# Reading a nanobody interface with an AbiEi antitoxin domain

The starting design is a nanobody whose three binding loops, CDR1 to CDR3, gather around a short target loop and its neighbouring helices. The target is an AbiEi antitoxin C-terminal domain-containing protein from Flaviflexus.

Target sequence: MTSLMPTYRVGDPFYGDPRSPDLCMVGTDLVVPADMCSTPALRASAVASGLSGDAVQVDETAVFVYTGVWAINPRVLRMIPTAPLPGKSTRWTSDRRLLKEHHIEKIGHGYVTTRERTAADLLHLPYERGVTALIPLVRDGLDLDLVQEILGDRFRGVSSRRASQMMEQIAHALASCPESP

Starting nanobody: EVQLVESGGGLVQPGGSLRLSCAASGFTISSYPISWVRQAPGKGLEWIGRINSRGKTYYNPSLKSLVTISRDNSKNTLYLQMNSLRAEDTATYYCARGAGFGGNEELILALLHYWGQGTTVTVSS

Co-folded model of the target and the binder:
């Protein structure tokens, strides 16, 4: 699939400062024009242009796709490859993970775990990392009943107490935000 | 640009029925759990119920017999049907998008982040 999105590397003189509000950082060193990151389809396509093959975008990368928020610094891309990788990279990390077809969604030119599968995976990260990444996804809106089904079906070792504790912390963090009516 | 706009409020007699609407724009209503919440004059927020992304409904047990939540995906609109209305049901009614969670009311309300402006229902003879 041919990329329809102009992409640039940090340091290219054409775009100057990658922190400009006219630019959107995708991963550690890839930038696109800001208006090319305005929707999940555009964000998933931008991420896909920085990956090889049909890799599935997961974890904090999937959170960026759905919400536009990077919940990790540095912004190393998180993905599950569909083919053997040629080596290590500082631009992305991967792991082994069984993904059922219904846990994967095609968005724009990218493949991304569904919102609820992404949340289930985040609940298995180290506590602070998982909470940090879940906040923007929960704020966006998340079907936690479906997340619990995925956890019961796939992750039978995850403590319900740990999941509840993470959700209480997230609720507390979000309650310190703008006033309700 | 997520927006939720409630409508259908007004004056209704005790024992009457009323259907409120919540029109969503900027997102597909069936992709997210959406709640109804009300606030009576001088009181706190009360969670009424929600419909989740699969169309399953959950209700505040104290209101379950009085309300029905439904959704029309072709109109991107959520509905709250209220029956047998009483003076105690006088309130401003809101729809809100946020995480769907089976927990206590305070936690449920804390996870609602995109709110409409509300529509006022007055039940008076």
């Amino acid at each position: 699939m041919t990329s329809l999105m102009p992409t640039y590397r940090v340091g290219d003189p054409f775009y100057g400062d990658p922190r400009s509000p006219d630019l959107c950082m995708v991963g550690t060193d890839l930038v696109v024009p800001a208006d090319m990151c305005s929707t999940p389809a555009l964000r998933a396509s931008a991420v896909a242009s920085g990956l090889s093959g049909d890799a599935v975008q997961v974890d904090e990368t999937a959170v960026f796709v759905y919400t536009g928020v990077w919940a990790i610094n540095p912004r190393v891309l998180r993905m599950i490859p569909t083919a053997p990788l040629p080596g290590k990279s500082t631009r992305w990390t991967s792991d082994r993970r069984l993904l059922k077809e219904h846990h994967i969604e095609k968005i724009g030119h990218g493949y991304v775990t569904t919102r609820e599968r992404t949340a289930a995976d985040l609940l298995h990260l180290p506590y602070e990392r998982g909470v940090t990444a879940l906040i923007p996804l929960v704020r966006d809106g998340l079907d936690l009943d479906l997340v619990q089904e995925i956890l019961g079906d796939r992750f039978r070792g995850v403590s319900s107490r740990r999941a509840s504790q993470m959700m209480e912390q997230i609720a507390h963090a979000l309650a310190s935000c703008p006033e309700s009516p | 640009e997520v927006q939720l706009v409630e409508s259908g409020g007004g004056l209704v007699q005790p024992g009457g029925s009323l259907r409120l609407s919540c029109a969503a724009s900027g997102f597909t209503i069936s992709s997210y759990p959406i709640s109804w919440v009300r606030q009576a004059p001088g009181k706190g927020l009360e969670w009424i119920g929600r419909i989740n992304s699969r169309g399953k409904t959950y209700y505040n047990p104290s209101l379950k017999s009085l309300v029905t939540i439904s959704r029309d995906n072709s109109k991107n609109t959520l509905y709250l049907q209220m029956n047998s209305l009483r003076a105690e049901d006088t309130a401003t009614y809101y729809c809100a998008r946020g995480a769907g969670f089976g927990g206590n009311e305070e936690l449920i309300l804390a996870l609602l982040h995109y709110w409409g402006q509300g529509t006022t229902v007055t039940v008076s003879s």

CDR1 rests against target R115 and D140 to D143, CDR2 faces the acidic target residues D143, D145 and E149, and CDR3 pairs with the target backbone at L142 and L144. Numbering is sequential along each chain and follows no antibody scheme.

All structures and binding effects here are computed, not measured. Each round changes the parent, meaning the best nanobody so far.

## Around the target's short loop

Round 1. What does P33R do in CDR1?

Prediction: The modelled interface deteriorates sharply. The parent's proline nestles against target L142 and D143, while the variant cannot be placed reliably. Arginine may be too long for this spot, despite the nearby negative charge.

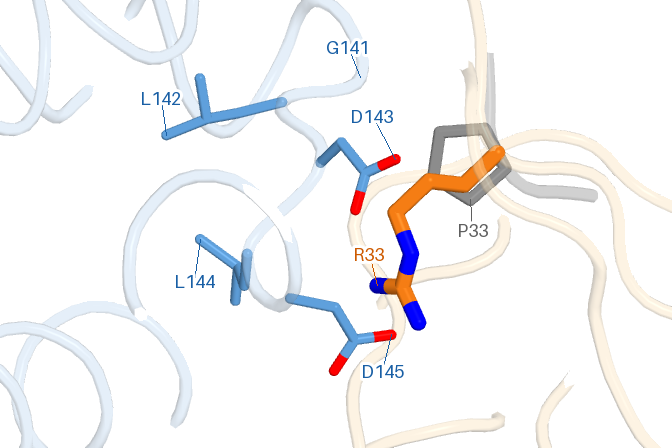
P33R near target L142 and D143, with the old side chain gray, the new one orange and target residues blue. These views use one predicted model apiece and draw its polar contacts as dashes; the discussion ignores those that don't recur across predictions.

Round 2. How does R97Y fare at the base of CDR3?

Prediction: It is far inferior by the score. Arginine forms a salt bridge with target D140 and hydrogen bonds to its backbone. Tyrosine lacks the charge, which may explain why no dependable complex emerges.

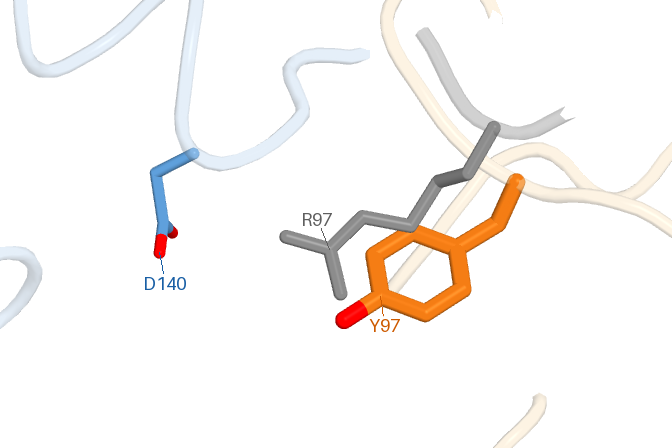
R97Y beside target D140.

Round 3. What follows from combining G100P and L111Y in CDR3?

Prediction: Binding is expected to weaken greatly. G100 makes backbone hydrogen bonds with target L142 and L144, and L111 touches target A171. Proline has no backbone NH to donate and tyrosine adds bulk, but the variant's placement is uncertain and either change could be responsible.

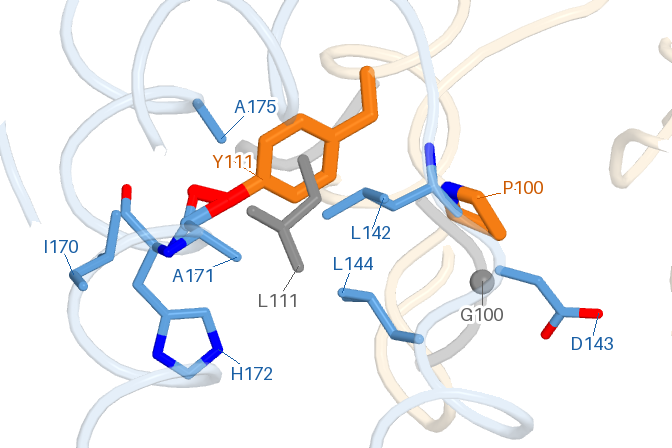
G100P and L111Y with target L142, L144 and A171.

Round 4. What about A99I and F101I, on either side of that glycine?

Prediction: The modelled interface improves, and this becomes the parent. Position 99 trades target L142 for V138 and L144, while position 101 keeps target L144 and loses M167. Binder L107 and L111 gain contacts with target H172 and A175, respectively. The pair may seat CDR3 better on this largely nonpolar surface.

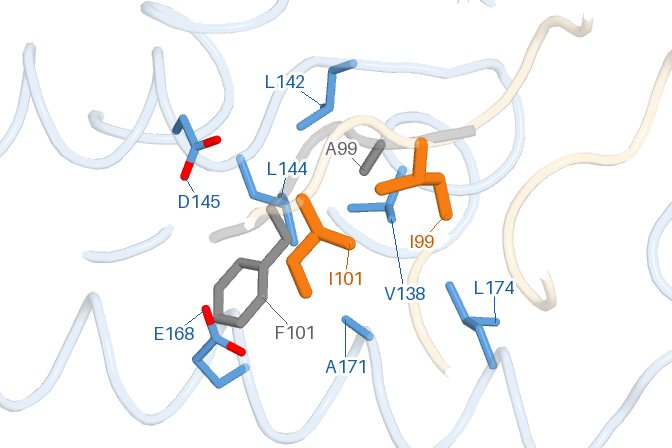
A99I and F101I with target V138, L142 and L144.

Round 5. How does G100Y fare on its own?

Prediction: It is far inferior by the score. Glycine's backbone pairing with target L142 and L144 gives way to an uncertain arrangement. So close an approach probably leaves no room for a ring.

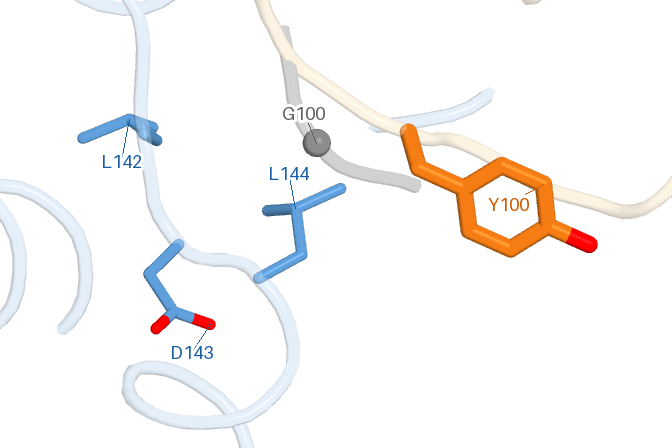
G100Y beside target L142, D143 and L144.

Round 6. What happens with Y32R in CDR1 plus I101V in CDR3?

Prediction: The modelled interface deteriorates severely. Y32 hydrogen bonds to target R115 and D140 and lies against both and G141, while I101 touches target L144. The variant has no reliable placement. Arginine might repel target R115, though the shorter valine could also contribute.

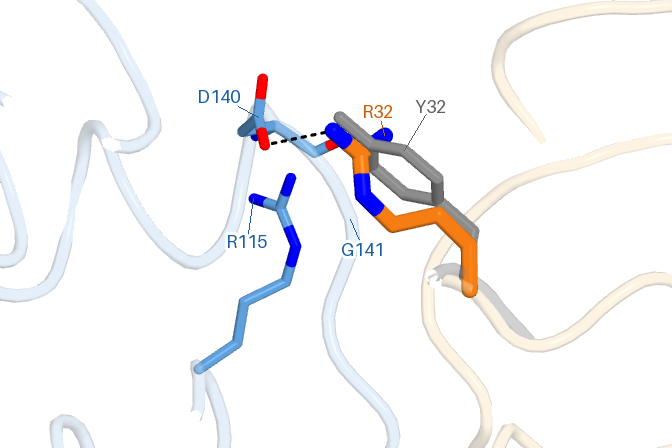
Y32R with target R115, D140 and G141.

Round 7. What is the effect of R50F in CDR2?

Prediction: Much weaker binding is expected. In this parent, R50 forms salt bridges with target D143 and D145. Phenylalanine cannot complement either acid, a likely reason that no convincing complex appears.

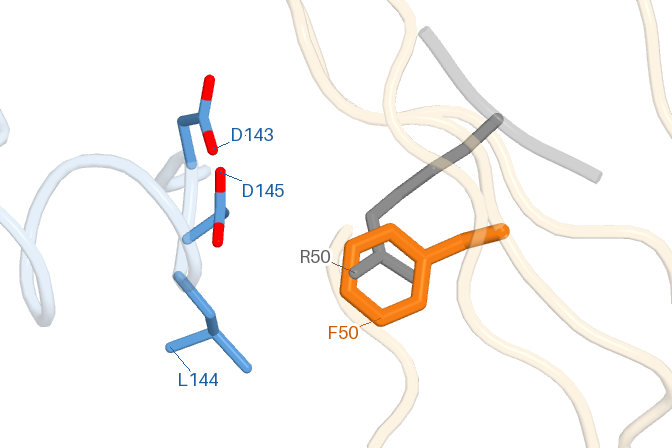
R50F facing target D143 and D145.

## The edges of the site and CDR1

Round 8. What does H113F do near the end of CDR3?

Prediction: The score is essentially level, so the parent stays. Histidine only grazes target P181 and phenylalanine only grazes target R139, so neither seems to contribute much in this setting.

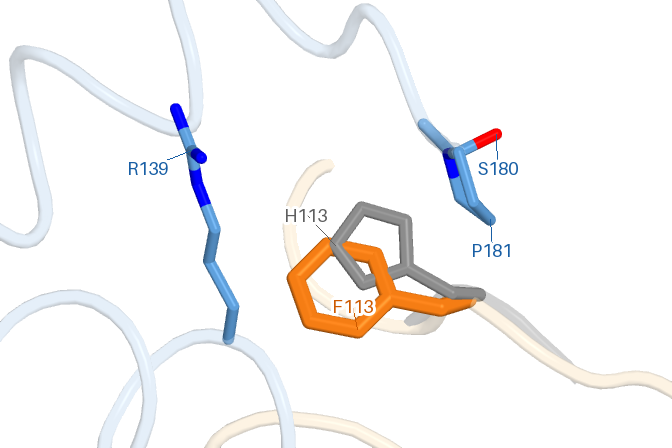
H113F near target R139 and P181.

Round 9. How does the design respond to S31E in CDR1?

Prediction: The modelled interface deteriorates markedly. The backbone hydrogen bond from position 31 to target R115 disappears, and glutamate sits near target E105, suggesting repulsion between like charges. Binder A110 also loses contact with target A175.

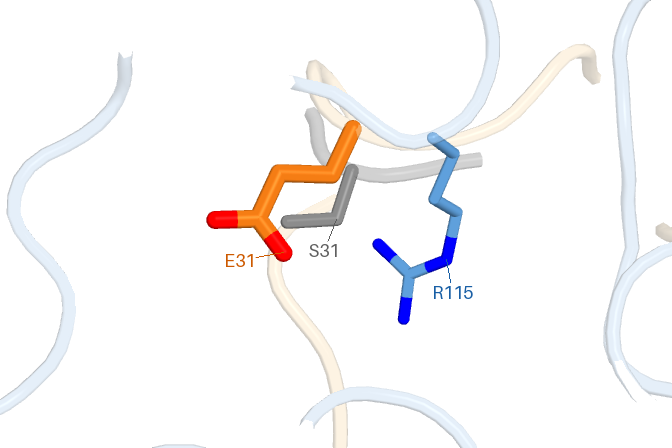
S31E beside target R115.

Round 10. What comes of pairing P33I in CDR1 with I99A in CDR3?

Prediction: The pair is far inferior by the score. I33 keeps target D143 but loses L142, and A99 merely brushes the target where isoleucine pressed against V138 and L144. Binder N52 gains a hydrogen bond to target D143, but binder R50 loses its salt bridge there. Binder Y32 also loses its hydrogen bond to target D140 and its contact with G141, suggesting a wider loosening.

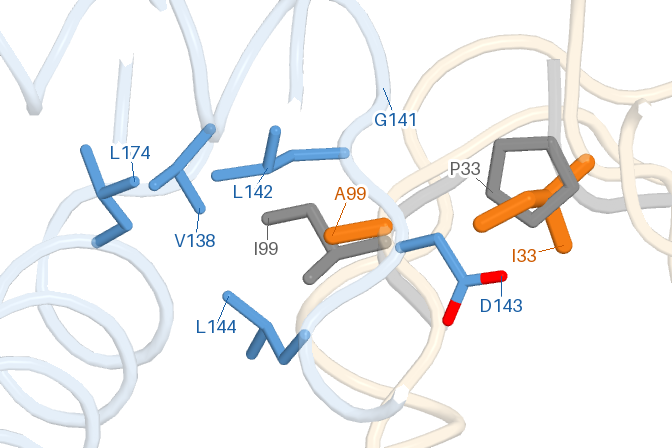
P33I and I99A with target V138, L142, D143 and L144.

Round 11. What if Y32N in CDR1 accompanies L111F in CDR3?

Prediction: Binding is expected to weaken substantially. Asparagine probably cannot cover target R115, D140 and G141 as tyrosine does, and phenylalanine may crowd leucine's place against target L174 and A175. Without a trustworthy arrangement, both remain guesses.

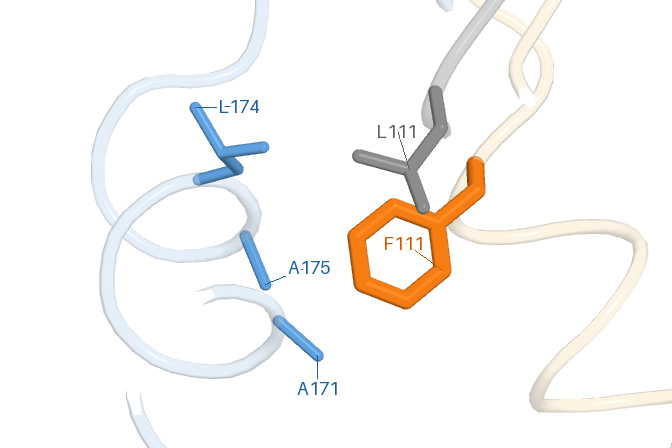
L111F with target A171, L174 and A175.

Round 12. How do Y32F in CDR1 and G100A in CDR3 fare together?

Prediction: The modelled interface deteriorates greatly, leaving no clear binding position. One change removes the hydroxyl available for hydrogen bonds to target R115 and D140. The other adds a methyl where the backbone meets target L142 and L144. Either small difference could matter.

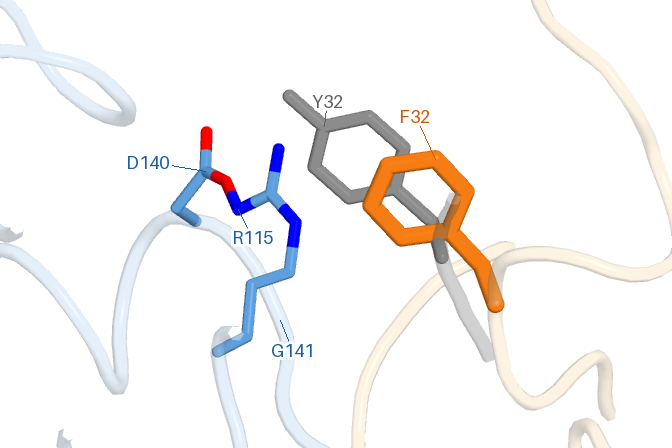
Y32F with target R115, D140 and G141.

## CDR3 along the target's loop and helices

Round 13. What does G102S do in CDR3?

Prediction: It is superior by the score and is carried forward. Glycine scarcely reaches target D145, whereas serine hydrogen bonds to it through both backbone and side chain. A small hydrogen-bond donor appears to suit this acid.

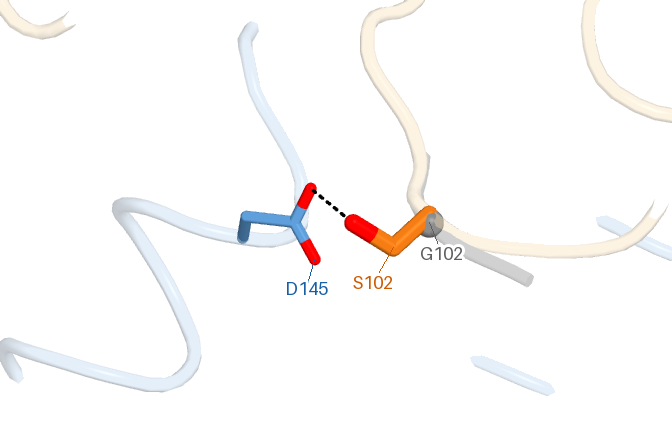
G102S beside target D145.

Round 14. What happens when I99A and H113F come together in CDR3?

Prediction: Binding is expected to strengthen, and both changes enter the parent. A99 keeps target L144 and gives up V138, while F113 lies against target V138 and R139, where histidine hardly touched. Binder G100 adds a backbone hydrogen bond with target D145, although binder P33 loses target L142, and binder R50 and N52 lose contacts with target D143.

H113F alone is neutral in an earlier parent, so perhaps the smaller alanine lets the ring settle in. S102 is also present now, which leaves that reading uncertain.

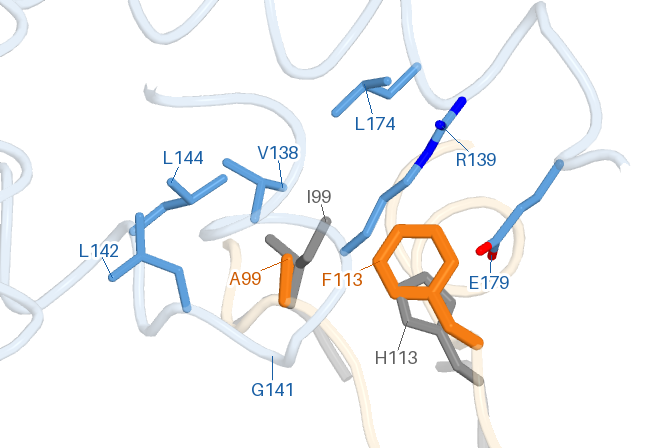
I99A and H113F with target V138, R139 and L144.

Round 15. What results from P33L in CDR1 with G100I in CDR3?

Prediction: The variant is far inferior by the score. Position 100 keeps its backbone pairing with target L144 but loses L142 and D145. L33 holds target D143 without proline's contact to G141, and binder A99 leaves target L144. Added bulk plausibly pushes the loops away from the target.

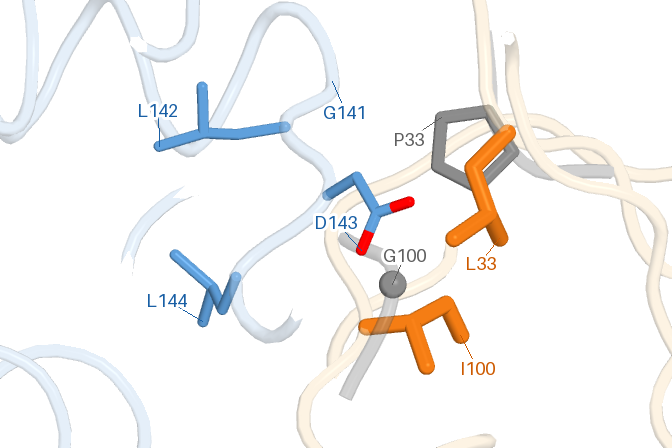
P33L and G100I along target G141 to L144.

## The CDR1 and CDR2 flanks

Round 16. How does Y32H compare in CDR1?

Prediction: Expected binding is about unchanged, and the parent keeps tyrosine. Histidine retains the hydrogen bond to target R115 and the packing against R115 and D140, and it bonds to the target backbone at D140 and G141. Binder P33 and W115 gain contacts with target L142 and P181, respectively. Another polar ring seems able to do the job.

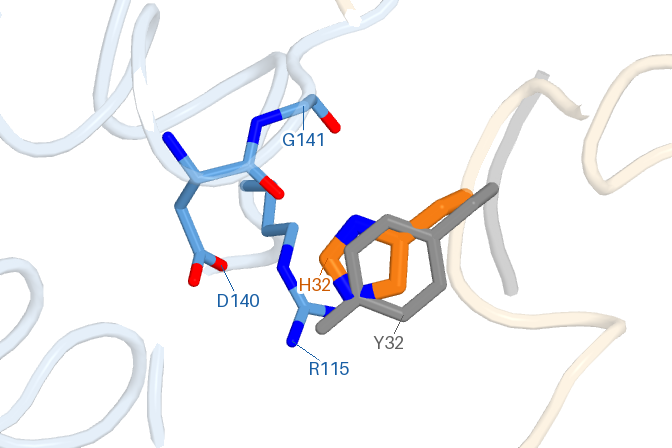
Y32H with target R115, D140 and G141.

Round 17. What do R54Y in CDR2 and A99I in CDR3 do together?

Prediction: The modelled interface deteriorates steeply. Y54 keeps target L146 and adds packing and hydrogen bonds with target H102 and T114, but gives up the salt bridge to target E149. I99 adds target V138, and binder S31, P33 and R50 regain contacts. Meanwhile, binder G100 loses its bond with target D145, and binder F113 leaves target R139. The losses may outweigh the gains, but the contacts alone do not explain so large a drop.

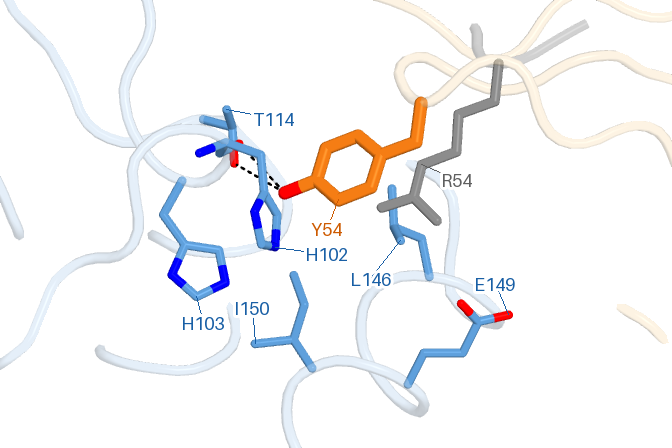
R54Y with target H102, T114, L146 and E149.

## What this target wants from a binder

The best design comes from round 14 and is far superior to the start by the score, with a confidently modelled interface. It carries F101I, G102S and H113F, with position 99 back at alanine.

Final nanobody: EVQLVESGGGLVQPGGSLRLSCAASGFTISSYPISWVRQAPGKGLEWIGRINSRGKTYYNPSLKSLVTISRDNSKNTLYLQMNSLRAEDTATYYCARGAGISGNEELILALLFYWGQGTTVTVSS

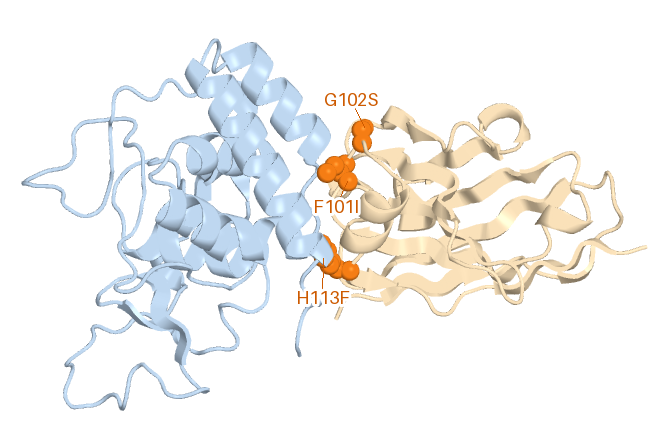
The whole final complex, with the target pale blue, the binder pale orange and side chains that differ from the start as orange spheres.

The predictions favor arginines at binder positions 50 and 97, facing target D145 and D140, and less certainly at 54, facing target E149. In CDR1 they favor a polar ring, tyrosine or histidine, at 32 and a compact proline at 33.

In CDR3, they favor glycine at 100 for backbone pairing and serine at 102 for hydrogen bonds to target D145. Nonpolar side chains complete the fit: A99 and I101 on target L144, L111 on the target helix around A175, and F113 on target V138 and R139. Positions 99 and 113 are best judged together.

The predictions argue against removing the anchoring positive charges, adding bulk at binder positions 33 or 100, or placing an acid at 31 near target E105.